The target was mouse StAR-related lipid transfer protein 4 (Stard4).

Target sequence: ASISTKLQNTLIQYHSIKEDEWRVAKKVKDVTVWRKPSEEFNGYLYKAQGVMDDVVNNVIDHIRPGPWRLDWDRLMTSLDVLEHFEENCCVMRYTTAGQLLNIISPREFVDFSYTVGYEEGLLSCGVSVEWSETRPEFVRGYNHPCGWFCVPLKDSPSQSLLTGYIQTDLRGMIPQSAVDTAMASTLANFYSDLRKGLR

Starting antibody Fv: VH: QVQLQESGPGLVKPSQTLSLTCTVSGYSISSGYYWGWIRQHPGKGLEWIGSIYHSGSTYYNPSLKSLVTISADTSKNQFSLKLSSVTAADTAVYYCAREPDYYDSEGYMDVWGQGTTVTVSS VL: DIQMTQSPSSVSASVGDRVTITCKASQGINSYLAWYQQKPGKAPEPLIYAASYLQSGVPSRFSGSGSGTDFTLTISSLQPEDFATYYCQQSYSTPYTFGQGTKLEIK

All structures and binding changes described here were computed predictions, not laboratory measurements.

The first candidate combined H:P100->V, L:N30->Y and L:A50->K (H: is heavy, L: light, target residues are unprefixed, and each chain is numbered sequentially). H:P100 had no stable target contact, L:N30 hydrogen-bonded to the A25 backbone, and L:A50 grazed T181. It was predicted to bind far worse. The antibody could not be placed reliably, leaving the cause unclear.

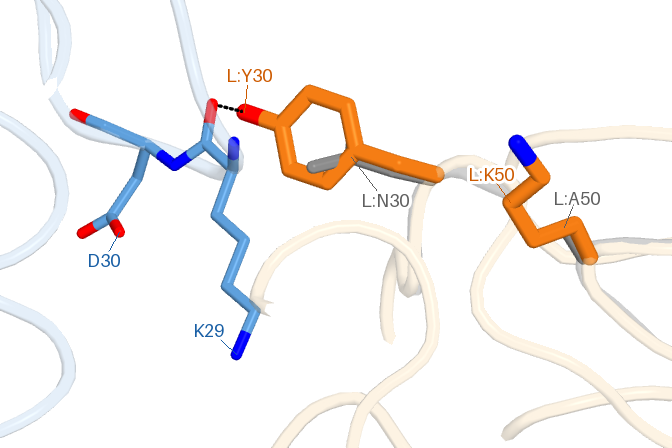
L:N30->Y and L:A50->K with K29 and D30, the old binder overlaid on the new pose (old side chains gray, new orange, target blue). In every panel, a dashed line is a polar contact in that particular model; the discussion ignores those that don't recur across predictions.

The next candidate paired H:P100->V with H:D104->Y, whose aspartate lay against L100. The pair was predicted to be neutral. Valine made no lasting contact and tyrosine still met L100, suggesting that this contact did not require a charge.

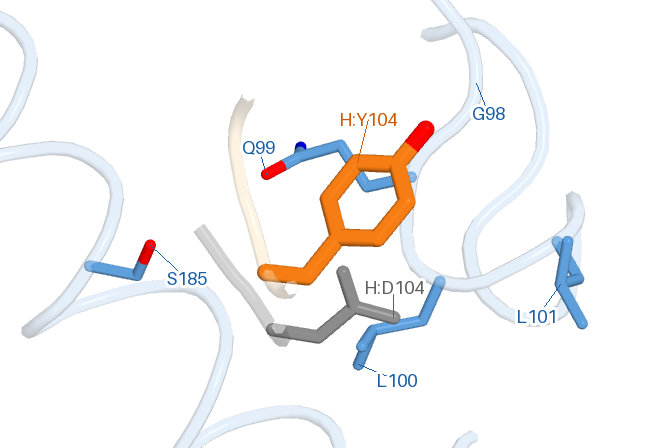
H:D104->Y with Q99, L100 and L101.

H:S57->N replaced a serine without lasting contacts, alongside L:N30->Y at the A25 backbone contact. Predicted binding was about unchanged. H:N57 hydrogen-bonded to R199 and L:Y30 rested against V24, A25 and R35, but losing the salt bridge from H:E106 to K29 may have offset these gains.

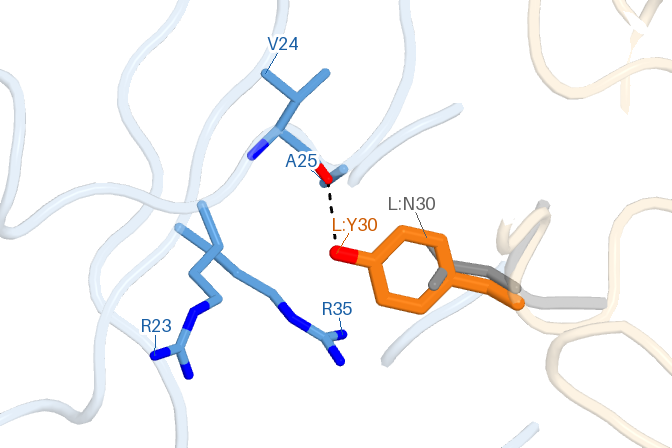
L:N30->Y with V24, A25 and R35.

H:P100->V was then combined with L:N30->H and L:S31->N, the latter replacing a serine that brushed T181. This was predicted to be strongly deleterious. No reliable pose emerged to explain why, although the earlier tolerance of H:V100 cast suspicion on the light-chain pair.

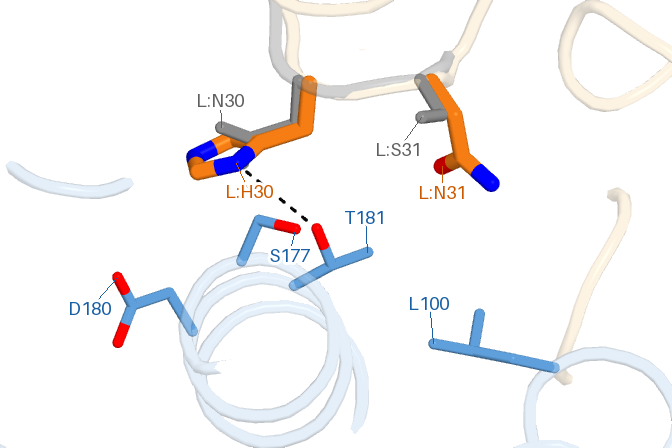
L:N30->H and L:S31->N with D180 and T181, the old binder overlaid on the new pose.

Another candidate joined H:S57->E and H:P100->V, both at noncontacting positions, to L:S93->E, where serine skimmed K27 and V28. It was predicted to bind about as well as the start. H:E57 only grazed R195, K196 and R199, while L:E93 leaned on K27. Neither acid formed a salt bridge despite these basic neighbours.

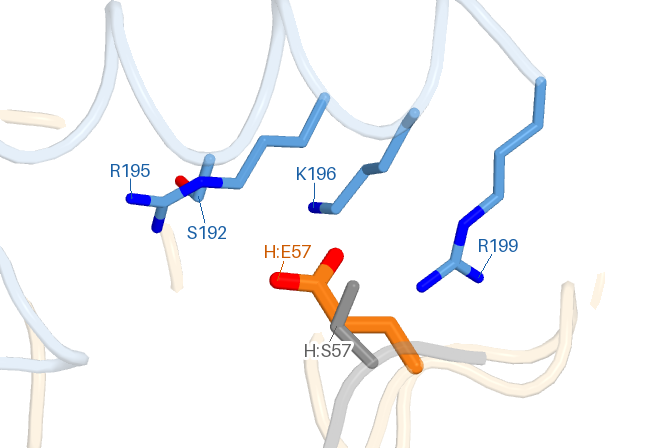
H:S57->E with S192, R195, K196 and R199.

H:P100->V and H:S105->A changed two CDR-H3 residues that lacked stable target contacts. This candidate was predicted to bind better and became the running best, carrying both forward. Neither new side chain engaged the target, but the backbones of H:D101 and H:Y103 gained hydrogen bonds to R74 and N189, respectively. The loop may have settled differently.

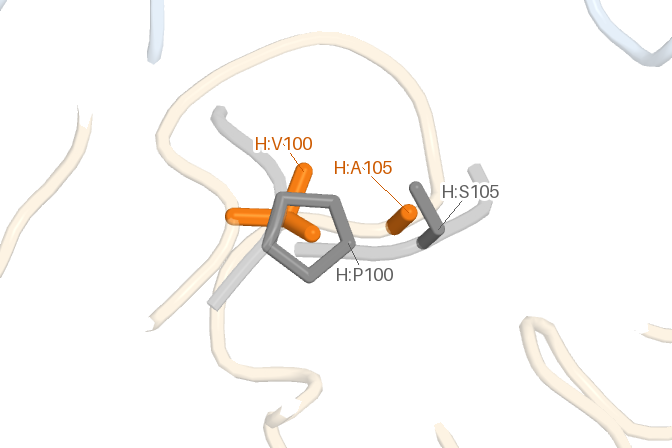
Close-up of H:P100->V and H:S105->A.

On that background came H:D101->E and the reversion H:A105->S. The aspartate formed salt bridges with R74 and K196 and a backbone hydrogen bond to R74; the alanine had no regular partner. The candidate was predicted to bind far worse. Glutamate kept both bridges and remained near the like-charged D193, but its backbone bonded to N189 instead, while H:Y103 lost its N189 bond. The longer side chain may have displaced the loop, though its effect was not isolated.

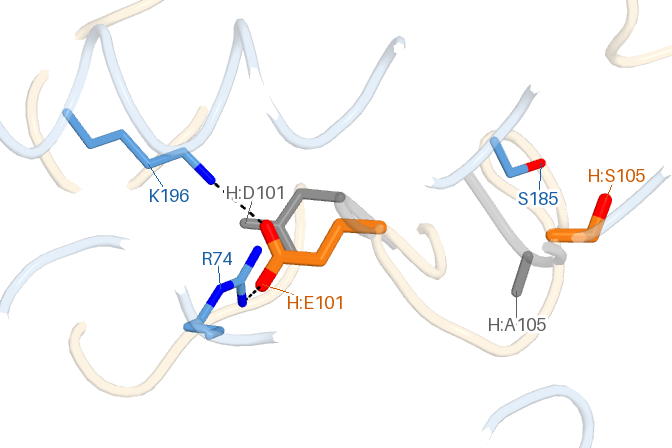
H:D101->E and H:A105->S with R74, S185 and K196.

H:Y103->F, also paired with H:A105->S, altered a tyrosine that touched L75 and Q99 and bonded to N189 through its backbone. The replacements were predicted to be neutral. Phenylalanine contacted the same residues, suggesting that the ring mattered more than the hydroxyl here.

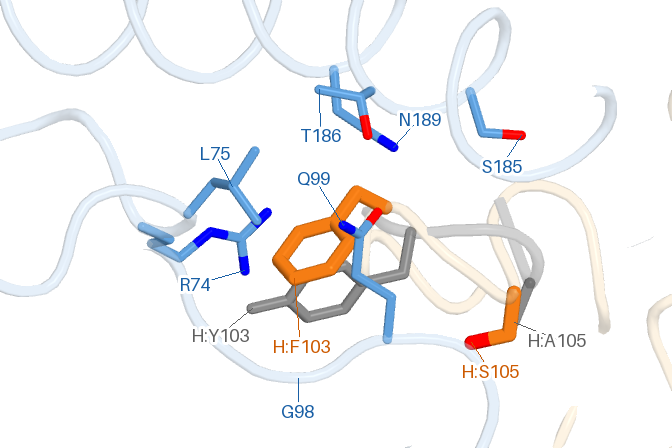
H:Y103->F and H:A105->S with L75, Q99 and N189.

Next, H:S57->D and H:A105->S changed noncontacting residues, while L:S93->D replaced a serine resting on K27. Together they were predicted to be strongly deleterious. H:D57 met K196 and L:D93 met K27 without salt bridges, and K29 lost both its packing with H:Y34 and its bridge to H:E99. Disrupting that lysine's surroundings was a plausible cause.

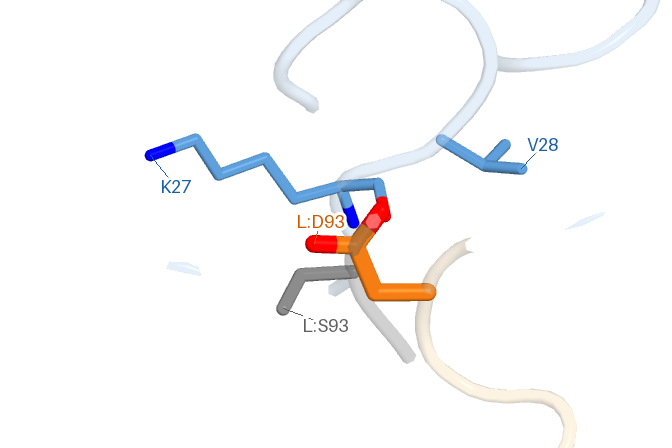
L:S93->D with K27 and V28.

H:G32->D and H:A105->S, at positions without persistent contacts, were tried with L:Y96->F, whose tyrosine hydrogen-bonded to K29. This was predicted to bind much like the running best. H:D32 gained a salt bridge to R74, while phenylalanine, lacking the hydroxyl, lost the K29 bond. The effects may have cancelled.

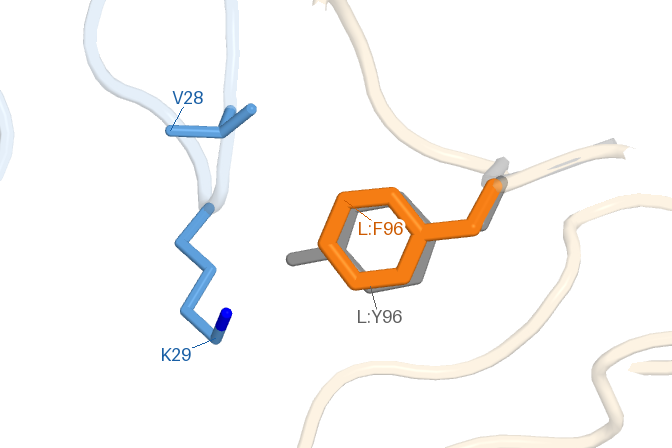
L:Y96->F with V28 and K29.

H:Y102->S removed a ring lying against R74, again alongside H:A105->S. The candidate was predicted to bind far better and became the running best. The H:S102 backbone hydrogen-bonded to N189, and H:Y103 gained packing with R74 and A97. A smaller residue probably let the loop fit more closely. The reversion had also appeared in neutral and deleterious candidates, making H:S102 the likelier contributor, though it was never tested alone.

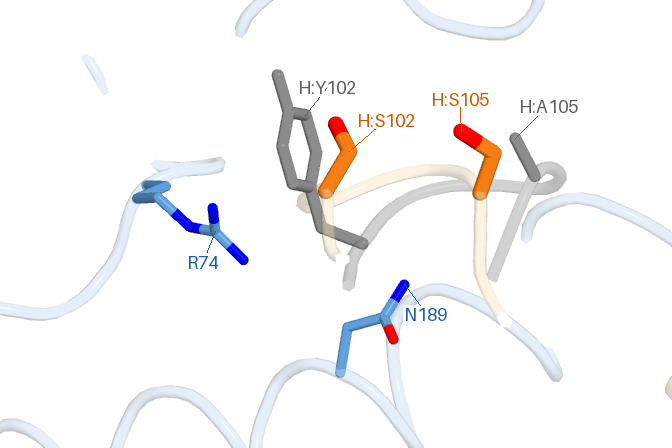
H:Y102->S and H:A105->S with R74 and N189.

The following candidate combined H:S57->N, H:S102->E, H:S105->T, L:K24->R and L:Y92->W. Beforehand, H:S102 bonded to N189, H:S105 grazed it, and H:S57 and L:K24 had no stable partners. L:Y92 lay along V24, A25 and K26, bonding to the V24 and K27 backbones. The set was predicted to be beneficial, and all five entered the running best. L:W92 bonded to the A25 backbone and spanned from K26 to the helix residues T181 and A184, while the other new residues made glancing contact at most. The larger ring offered a plausible explanation, but the gain belonged to the whole set.

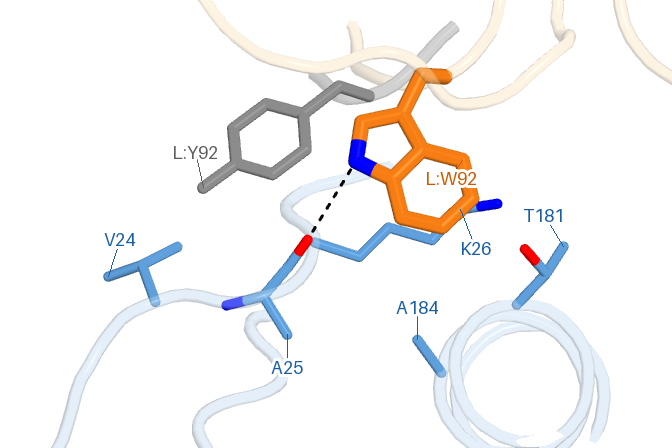
L:Y92->W with A25, K26, T181 and A184.

L:N30->Y and L:Y53->T then replaced an asparagine now hydrogen-bonded to T181 and a tyrosine touching L101. They were predicted to be neutral. L:Y30 lay against D180 and T181 without that bond, and L:T53 lost L101. The new packing and a salt bridge from H:E106 to K26 may have compensated.

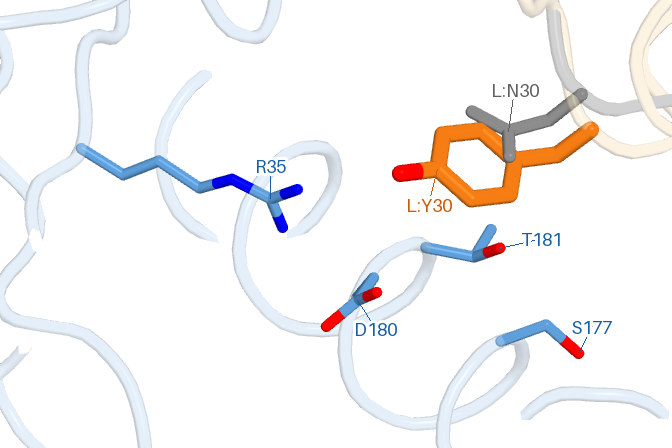
L:N30->Y with R35, S177, D180 and T181.

L:G28->E added an acid where glycine had no consistent target contact. Predicted binding stayed about level. The glutamate also found no partner, and new heavy-chain hydrogen bonds to R199 brought no evident benefit.

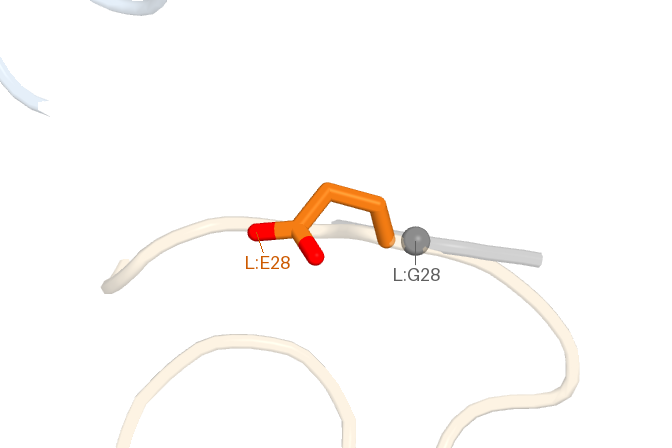
Close-up of L:G28->E.

L:N30->Y was also tested alone, replacing the asparagine bonded to T181. It was predicted to bind about as well as the running best. Tyrosine again rested on D180 and T181, apparently an even exchange of a hydrogen bond for broader packing.

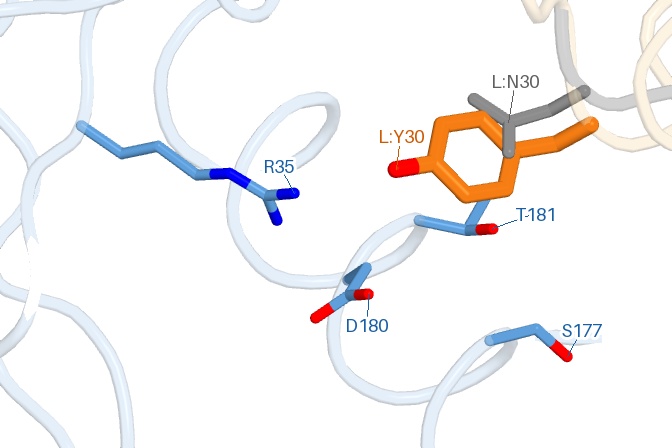
L:N30->Y with D180, T181, S177 and R35.

The best design overall was the twelfth candidate, predicted to bind far better than the start and modelled with a confident interface. Its net replacements were H:S57->N, H:P100->V, H:Y102->E, H:S105->T, L:K24->R and L:Y92->W.

Final sequence: VH: QVQLQESGPGLVKPSQTLSLTCTVSGYSISSGYYWGWIRQHPGKGLEWIGSIYHSGNTYYNPSLKSLVTISADTSKNQFSLKLSSVTAADTAVYYCAREVDEYDTEGYMDVWGQGTTVTVSS VL: DIQMTQSPSSVSASVGDRVTITCRASQGINSYLAWYQQKPGKAPEPLIYAASYLQSGVPSRFSGSGSGTDFTLTISSLQPEDFATYYCQQSWSTPYTFGQGTKLEIK

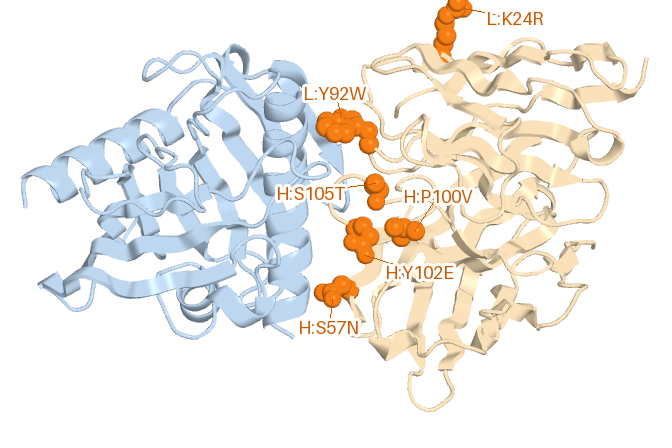
The final complex, with Stard4 pale blue, the antibody pale orange and side chains that differ from the start as orange spheres.

Overall, the predictions favored acids at H:E99, facing K29, and H:D101, bridging R74 and K196. K29 was also held by the rings of H:Y34 and H:Y59 and a hydrogen bond from L:Y96. They favored an aromatic ring at H:103 against L75, tryptophan at L:92 between K26 and the T181 helix, and backbone pairing between L:T94 and K27. Serine or glutamate took the place of tyrosine at H:102 in the best candidates, although every improvement came from combined replacements.

The combinations to avoid, by these predictions, were those that lengthened H:D101, put aspartates at both H:57 and L:93, or paired a ring at L:30 with L:K50 or L:N31. Simply adding acids near the target's basic residues did not improve predicted binding.